The binder covered a surface of the target built mostly from beta strands, with a short stretch of loop, where arginines and glutamates lay alongside exposed hydrophobic side chains. The target was a SoxZ domain-containing sulphur oxidation protein from Alphaproteobacteria, and the binder was an antibody Fv. All the structures and binding outcomes here came from prediction, and none was measured.

Target sequence: MSTPRIRLPESASEGEEIEIRTLLTHPMITGVSSDDPRDMLTRFEARMNGETVFAYDFANGSAANPTFIFFVRAAAPGEFSFTWTHEDGQSVSAEESVRIS

Starting binder: VH: DVQLQESGPSLVKPSQTLSLTCSVTGDSISSNVWSWIRKFPGNRLEYMGYVTPSGSAKYNPSLKSRISITRDTSKNQYYLDLNSVTTEDTATYYCANYALDYWGQGTLVTVSA VL: DIVLTQSPATLSVTPGNSVSLSCRASQSLDGFFHWYQQKSHESPRLLIKYTSMRASGIPSRFSGSGSGTDFTLSINSVETEDFGMYFCQQDRQYPLTFGGGTKLEIK

Computed backbone of the complex, before any changes:
């Protein structure tokens, strides 16, 4: 689909609350009231250092172009992954790093 | 259903501390991030800073040495303190959630001798 | 800080006509860009988030577009209730900043 857009700081102190913003351009078409084929995401998940820190399960009422704002307490090594999972099993992901001091 | 309301003095003298309260209803202050914004005469908006659920705060660098944003979860309120004010701090002050889609009505604070 | 420059400063329009408001950023925003309306004696109201997504309850006559550093708010068939101030805002980089505003007024 499209490239995810991720905003997070370049660096943080250990234990600092950091803001993460995400945006994925995606139509979220249910196929119920339209001729367009169904095209829906089912889940968003953010992980820091392998551990889930935020997740959202999409529903039929979910709006197009999903966006999220959430805060995470930073911890070393500061490796983040962001995954959007589609109903067909495919996914789009992005990885980011925050320098933790 | 989230509502924010600013309160505090409408007149502050130069060199004093401007202190404002934001009262929040319809949401718990300890579960979200809350902001202060001000609008100067002439329609210039300035984002002042925020306070997080843990009580930590982040400030616009232009105000860093003068500003403090704190909260009281038992009263469901958060606060703005701006030290050493001058007439250039005359503005309408707004409280808002971090996403800036819920705003208080705003309160005009005039700094004058 | 990221500077947002709005133009024109004032825009006079007869109700029923369409208008476009411009906002230019000092650096690329990656879609982290929003529009607000503020009518007299009211608080700012979010109109468009993330460049082109209408906020809840915003009429379809409002639309946003743009990319990189250049952004446009379009209002089709302006209604009398639309007159007031319009501000752009970025949250790509802290601190969050606003444009200087465009006043939309009746011609």
């Amino acid at each position: 689909m499209s490239t995810p857009r991720i905003r997070l700081p370049e660096s943080a102190s250990e234990g600092e609350e950091i803001e993460i913003r995400t945006l994925l351009t995606h139509p979220m078409i249910t196929g119920v009231s339209s001729d367009d084929p169904r095209d829906m995401l089912t889940r968003f998940e953010a992980r820091m250092n392998g551990e889930t820190v935020f997740a959202y399960d999409f529903a039929n009422g979910s709006a197009a172009n999903p966006t999220f704002i959430f805060f995470v307490r930073a911890a070393a090594p500061g490796e983040f992954s962001f995954t959007w999972t589609h109903e067909d099993g495919q996914s789009v992901s992005a990885e980011e790093s925050v320098r933790i001091s | 259903d989230v509502q924010l309301q600013e309160s505090g003095p409408s007149l502050v003298k130069p060199s004093q501390t401007l202190s404002l309260t934001c009262s929040v209803t319809g949401d718990s202050i300890s579960s979200n991030v809350w902001s202060w914004i001000r609008k100067f005469p002439g329609n210039r908006l300035e984002y002042m800073g925020y306070v997080t659920p843990s009580g930590s705060a982040k400030y616009n660098p232009s105000l860093k040495s003068r500003i403090s944003i704190t909260r009281d979860t038992s009263k469901n309120q958060y606060y703005l303190d701006l030290n050493s004010v001058t007439t250039e701090d005359t503005a309408t002050y707004y409280c808002a959630n971090y996403a800036l889609d819920y705003w208080g009505q705003g309160t005009l604070v005039t700094v004058s001798a | 800080d990221i500077v947002l420059t709005q133009s024109p400063a004032t825009l006079s329009v007869t109700p029923g006509n369409s208008v476009s408001l411009s906002c230019r950023a000092s650096q690329s925003l990656d879609g982290f860009f929003h529009w607000y309306q503020q009518k007299s004696h009211e608080s700012p109201r979010l109109l468009i988030k993330y460049t082109s997504m209408r906020a809840s309850g915003i009429p379809s006559r409002f639309s946003g577009s743009g990319s990189g550093t250049d952004f446009t708010l379009s209002i089709n068939s302006v209604e009398t209730e639309d007159f007031g101030m319009y501000f752009c805002q970025q949250d790509r980089q802290y601190p969050l900043t606003f444009g200087g505003g465009t006043k939309l007024e009746i011609k």

Numbering is sequential along each chain and follows no antibody scheme. Binder residues are labelled heavy or light. Each mutant was made from the best design so far, the template, and compared with it.

At the outset, heavy V33, Y50 and Y98 gathered around target F71, with heavy Y98 also reaching target I69 and hydrogen bonding to target E19. The hydroxyl-bearing heavy T52, S54 and S56 bonded to target E17. Light F32 lay against target R5, R7 and R21, and light D91 formed a salt bridge with target R21.

Light G31L, in CDR-L1, made for a better predicted binder. The glycine had made no lasting contact, whereas the leucine rested against target R5 and L23, and neighbouring light D30 gained a salt bridge to target R5. Leucine suits both another leucine and the aliphatic stem of an arginine, so the gain probably came from covering that patch, helped by the new charge pair. This mutant became the template.

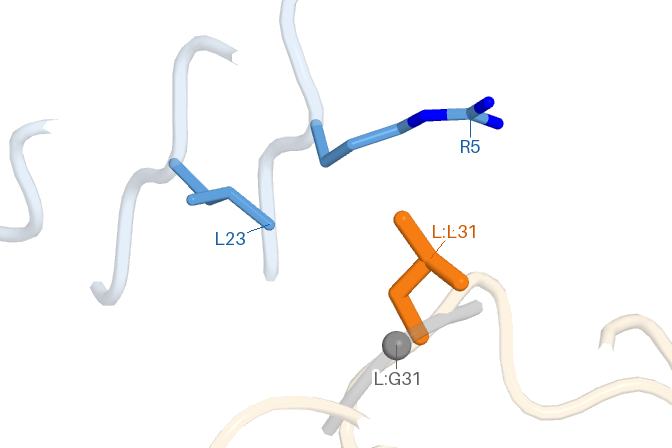
Light G31L beside target R5 and L23, with the old residue in gray, the new one in orange and the target residues in blue. Each close-up shows one of several predicted models, with close polar atoms joined by dashes; the description keeps to bonds found in a majority of the models.

Modeling suggested that, with heavy Y98H and light D91S together, the binder gained affinity. In CDR-H3, the histidine kept the tyrosine's hydrogen bond to target E19 and its contact with target E19 and F71. In CDR-L3, the serine stayed against target R21 but gave up the aspartate's salt bridge, along with a backbone hydrogen bond to target R7. These contacts did not explain the improvement, and neither mutation could be credited alone. Both were carried forward.

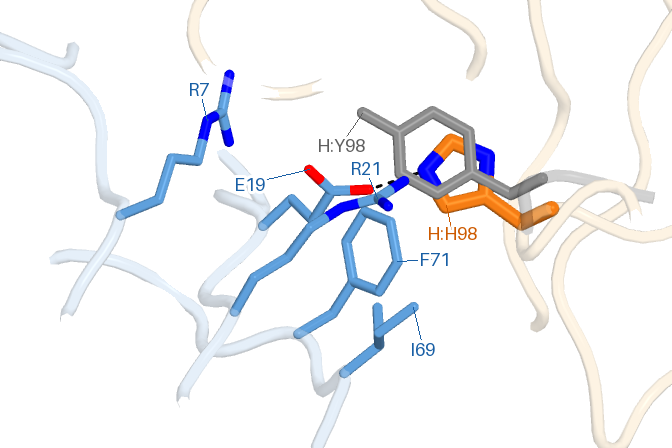
Heavy Y98H with target R7, E19, R21, I69 and F71.

The heavy V33T mutant was predicted to engage the target more strongly than the template did. This CDR-H1 residue touched target F71 before and after, while heavy H98 lost its close packing against target E19. Threonine keeps the shape of valine but trades a methyl for a hydroxyl, which may have suited the polar surroundings, although no new contact accounted for the gain. The mutation was kept.

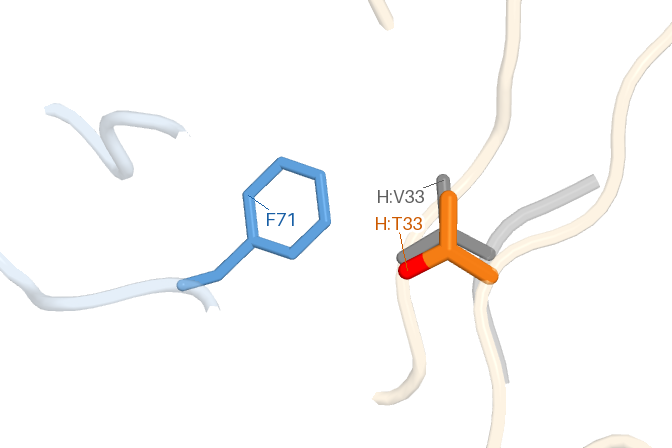
Heavy V33T next to target F71.

For heavy T33S with heavy S56L, the computed effect on binding was unfavorable. Heavy S33 still met target F71, now joined by heavy P53. In CDR-H2, the leucine lost the serine's hydrogen bond to target E17 and only grazed target E17 and R73. A hydrophobic side chain beside those charges was a plausible liability, but its share could not be separated from that of heavy T33S. The template stood.

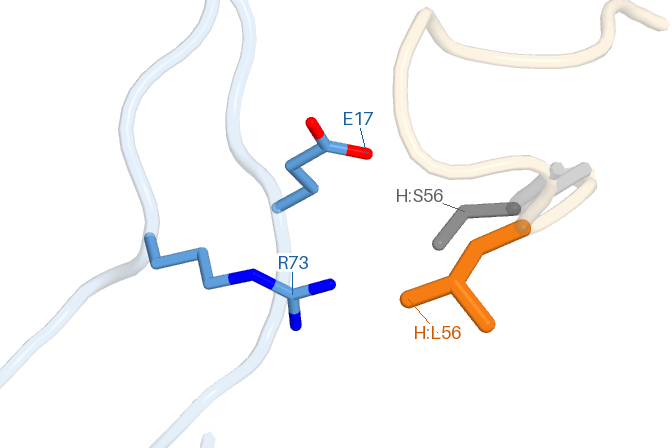
Heavy S56L with target E17 and R73.

Heavy Y50M combined with light L96I made for a far worse binder in the prediction. Methionine took over the tyrosine's contact with target F71, and light residue 96 only brushed target R21 in either form. Heavy H98 gained a hydrogen bond to target R21, while heavy S56 lost its bond to target E17. A flexible methionine may have been a poor substitute for an aromatic ring against phenylalanine, though the branched isoleucine could also have disturbed CDR-L3. Neither was kept.

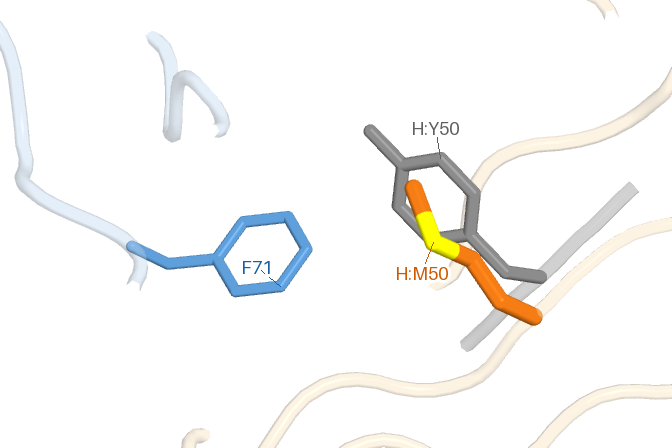
Heavy Y50M beside target F71.

With heavy S56K and light Q93Y, modeling suggested that the binder roughly retained its affinity. The lysine lay along target E17 without the serine's hydrogen bond and brought its positive charge close to target R73. Heavy S54 lost its bond to that arginine, and heavy H98 regained packing against target E19. Light residue 93 remained at the fringe of target R7. Unless the mutations offset each other, the heavy S56 hydrogen bond was dispensable. The template was unchanged.

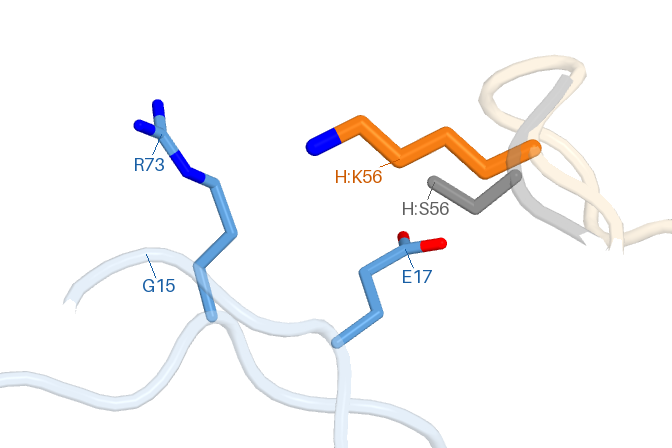
Heavy S56K with target G15, E17 and R73.

The mutant carrying heavy S54A and light H34E was predicted to engage the target less strongly than the template. Alanine could not make the serine's hydrogen bonds to target E17 and R73. Light H34 had only skimmed target R21, and the glutamate found no steady partner despite its complementary charge. Light L31 also slipped off target L23, and light F32 off target R21, although heavy H98 closed against target E19. Either the missing hydroxyl or the loosened CDR-L1 could have been responsible, and both mutations were dropped.

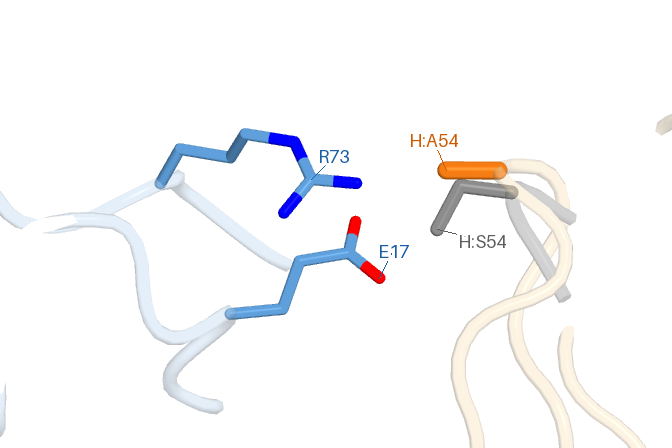
Heavy S54A with target E17 and R73.

Light R92W came out about neutral for predicted binding. The backbone at this CDR-L3 position kept its hydrogen bond to target R7, the indole added packing against that arginine, and heavy H98 settled against target E19. Replacing a like charge with an aromatic ring looks attractive beside an arginine, yet the added contact brought no clear benefit. The template kept light R92.

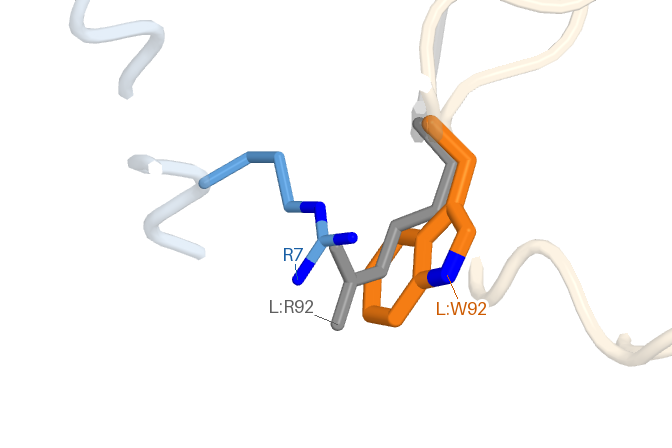
Light R92W beside target R7.

Light R92Y together with light Y94Q made for a better modelled binder. Light Y92 preserved the backbone bond to target R7, lay against it and added a further hydrogen bond to it. Light Y94 had hardly reached target R7, whereas the glutamine hydrogen bonded to target E19. In CDR-H2, heavy S56 drew closer to target E17, and heavy K58 gained packing and a salt bridge with target E16. The richer polar network probably explained the gain, though the pair did not reveal each mutation's share. Both entered the template.

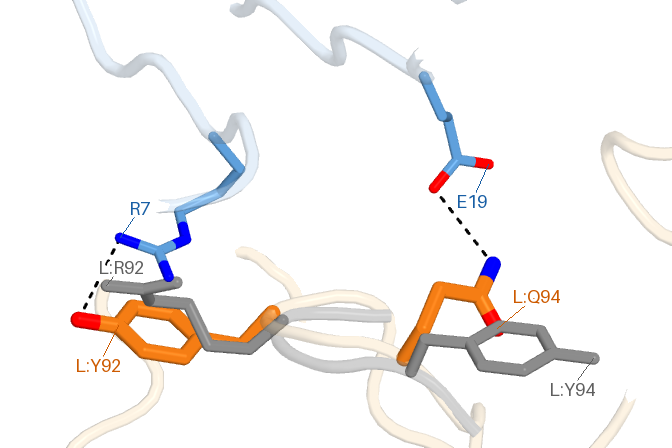
Light R92Y and light Y94Q with target R7 and E19.

Modeling suggested that affinity stayed about the same after light A55E. Neither alanine nor glutamate at this CDR-L2 position made steady contact with the target, so the new charge presumably lay too far from its arginines to matter. The mutation was not taken up.

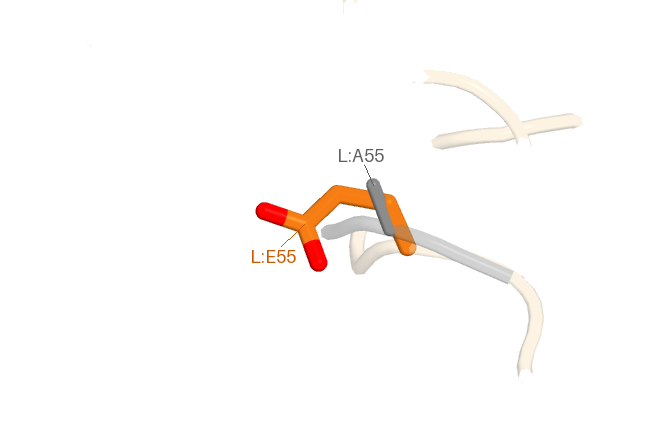
Light A55E, with no target residue near enough to be drawn.

The heavy A57T mutant was expected to engage the target about as strongly as the template. This CDR-H2 residue had no lasting target contact in either form. Next door, heavy K58 lost its packing against target E16 and a hydrogen bond to the backbone of target E17, which suggested that those contacts contributed little. The alanine stayed.

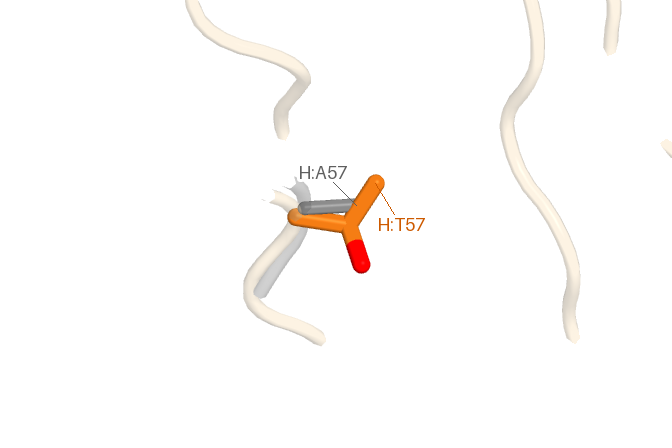
Heavy A57T, with no target residue within drawing range.

For heavy D101E with light F33L, the predicted effect was roughly neutral. Neither position, in CDR-H3 and CDR-L1 respectively, held the target directly before or after. Light F32 lost contact with target I6 and R21, and heavy S56 eased away from target E17, apparently at little cost. The template remained as it was.

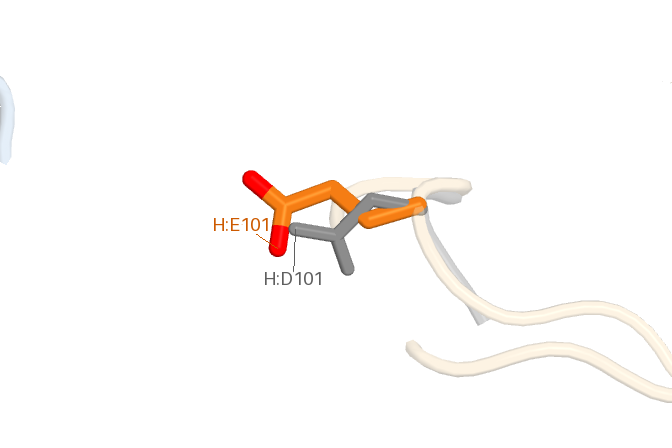
Heavy D101E, with no target residue close enough to appear.

Light F32Q made for a far worse predicted binder. The phenylalanine had lain against target R5, I6, R7 and R21, and with glutamine the binder could no longer be placed reliably on the target, so there were no new contacts to interpret. A flat aromatic face suits both the stems and the guanidinium groups of arginines, and this single mutation suggested that the ring anchored the light chain. It was discarded.

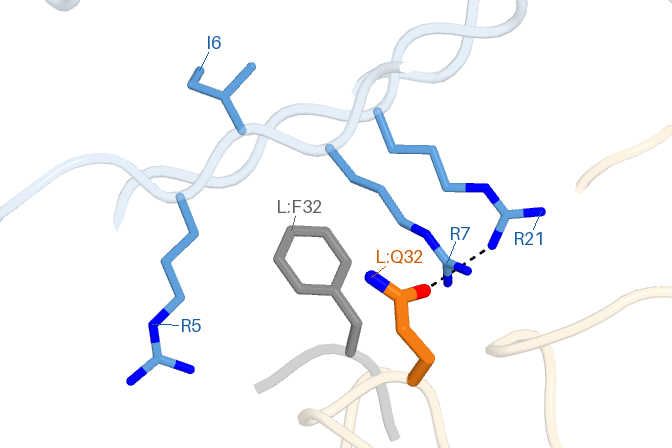
Light F32Q with target R5, I6, R7 and R21.

Upon light S91G, the modelled binder lost affinity. Serine had sat against target R21, which glycine scarcely reached. Heavy S56 also lost its packing against target E17, and heavy K58 its bond to that residue's backbone. Removing the side chain may have left a small gap or made CDR-L3 more flexible. The template kept the serine.

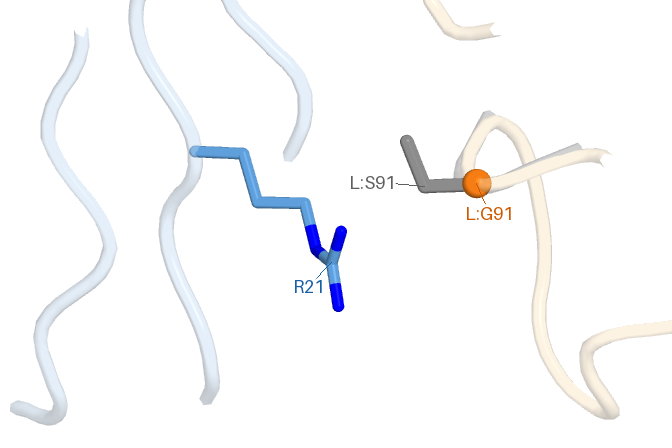
Light S91G beside target R21.

The mutant with light D30W and light L96W was predicted to engage the target far less strongly than the template. Light D30 had rested against target R5 in a salt bridge, while light L96 had only brushed target R21. No dependable arrangement of the mutant complex emerged. Loss of the charge pair, crowding by either tryptophan, or both could have been the cause, and the pair was set aside.

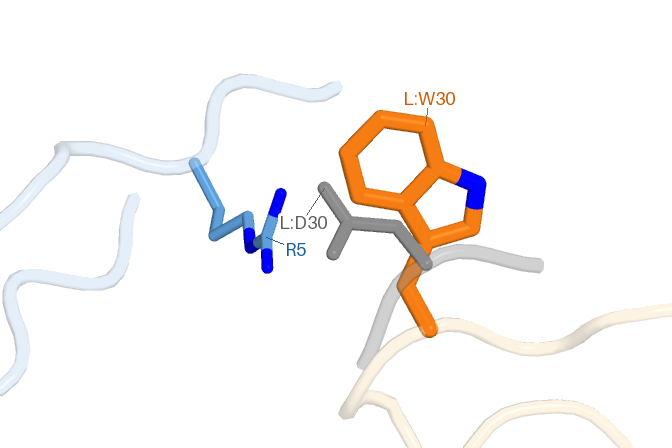
Light D30W beside target R5.

Heavy T33A was about neutral for computed binding. Alanine still touched target F71, heavy P53 moved in against the same ring, and heavy S56 lost its packing against target E17. The threonine hydroxyl therefore seemed unnecessary, and the tolerance of a small residue here made heavy S56L the likelier culprit in its earlier pairing with heavy T33S. The threonine was retained.

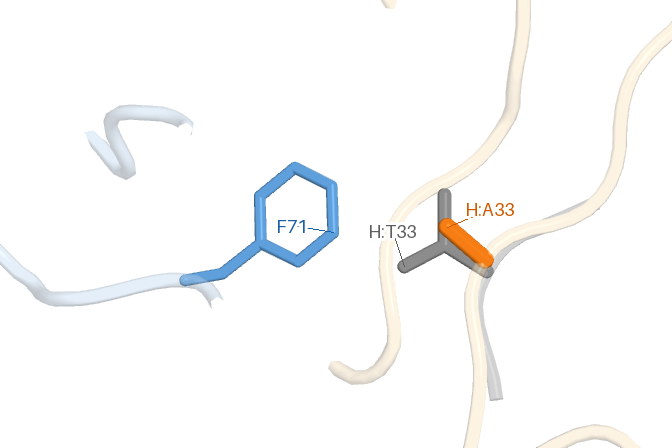
Heavy T33A next to target F71.

Heavy H98Y with light Y92W made for a far worse binder in the model. The restored tyrosine kept the histidine's interactions with target E19 and F71 and also reached target I69. The tryptophan kept the packing and backbone bond to target R7 but lacked the additional hydrogen bond of light Y92. Elsewhere, light S91 gained a bond to target R21 and heavy S56 loosened from target E17. The lost bond to target R7 may have mattered, as may the extra bulk at either site, but the contacts hardly explained so large a drop. Neither mutation was kept.

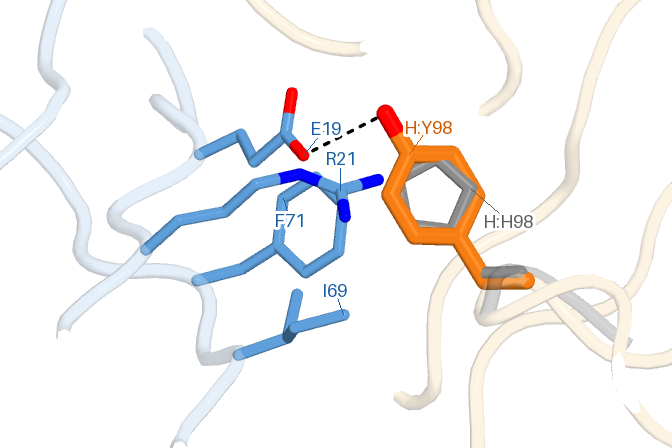
Heavy H98Y with target E19, R21, I69 and F71.

Modeling suggested that, with light Y92I alone, the binder lost a great deal of affinity. The backbone bond to target R7 survived, but the tyrosine's packing and additional hydrogen bond disappeared. Light Q94 also lost its bond to target E19, and heavy S56 its packing against target E17. A branched aliphatic residue apparently could not replace the phenol against arginine, and it may have shifted the loop as well. The template was left unchanged.

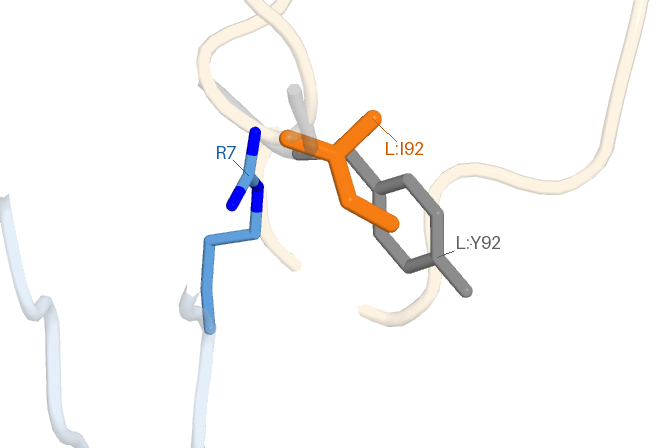
Light Y92I beside target R7.

The best design overall was thus the template established by light R92Y and Y94Q, which also carried light G31L and D91S and heavy V33T and Y98H. It was predicted to bind far better than the starting design, and its interface was modelled with confidence.

Final binder: VH: DVQLQESGPSLVKPSQTLSLTCSVTGDSISSNTWSWIRKFPGNRLEYMGYVTPSGSAKYNPSLKSRISITRDTSKNQYYLDLNSVTTEDTATYYCANHALDYWGQGTLVTVSA VL: DIVLTQSPATLSVTPGNSVSLSCRASQSLDLFFHWYQQKSHESPRLLIKYTSMRASGIPSRFSGSGSGTDFTLSINSVETEDFGMYFCQQSYQQPLTFGGGTKLEIK

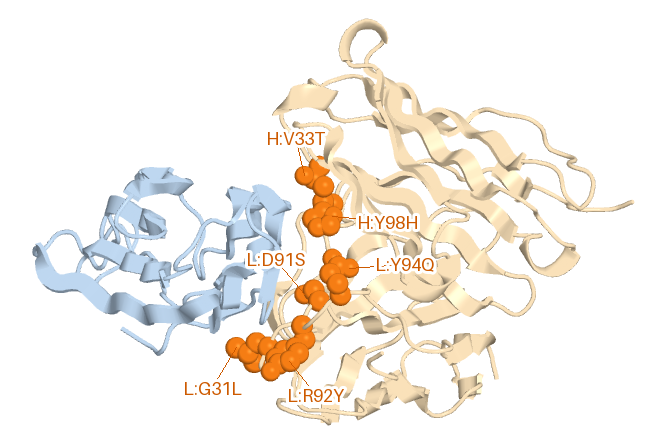
The whole final complex, with the target in pale blue, the binder in pale orange and the side chains that differ from the start as orange spheres.

On the light chain, the predictions favored aromatic rings against the target's arginines. The clearest cases, each supported by a single mutation, were light F32 against target R5, R7 and R21, and light Y92 against target R7. Around them, the preferred design had a leucine at light 31 to cover target R5 and L23, an aspartate at light 30 to pair with target R5, a serine at light 91 beside target R21, and a glutamine at light 94 to bond to target E19. Light Y50, against target L23 and T67, and light M53, against target N65, were never varied.

On the heavy chain, the predictions favored enclosing target F71 with heavy Y50, heavy H98 and a small residue such as threonine or alanine at heavy 33. They also favored hydrogen bond donors facing the target's glutamates, with heavy H98 at target E19 and the hydroxyls of heavy T52, S54 and S56 at target E17, the last of these apparently replaceable.

The changes most clearly disfavored were glutamine at light 32, isoleucine at light 92 and, less severely, glycine at light 91. Paired mutations gave weaker grounds for avoiding the loss of the heavy Y50 ring or the heavy S54 hydroxyl, leucine at heavy 56, a return to tyrosine at heavy 98, and tryptophan at light 30 or 96. Mutations confined to positions that did not touch the target left predicted binding about where it was.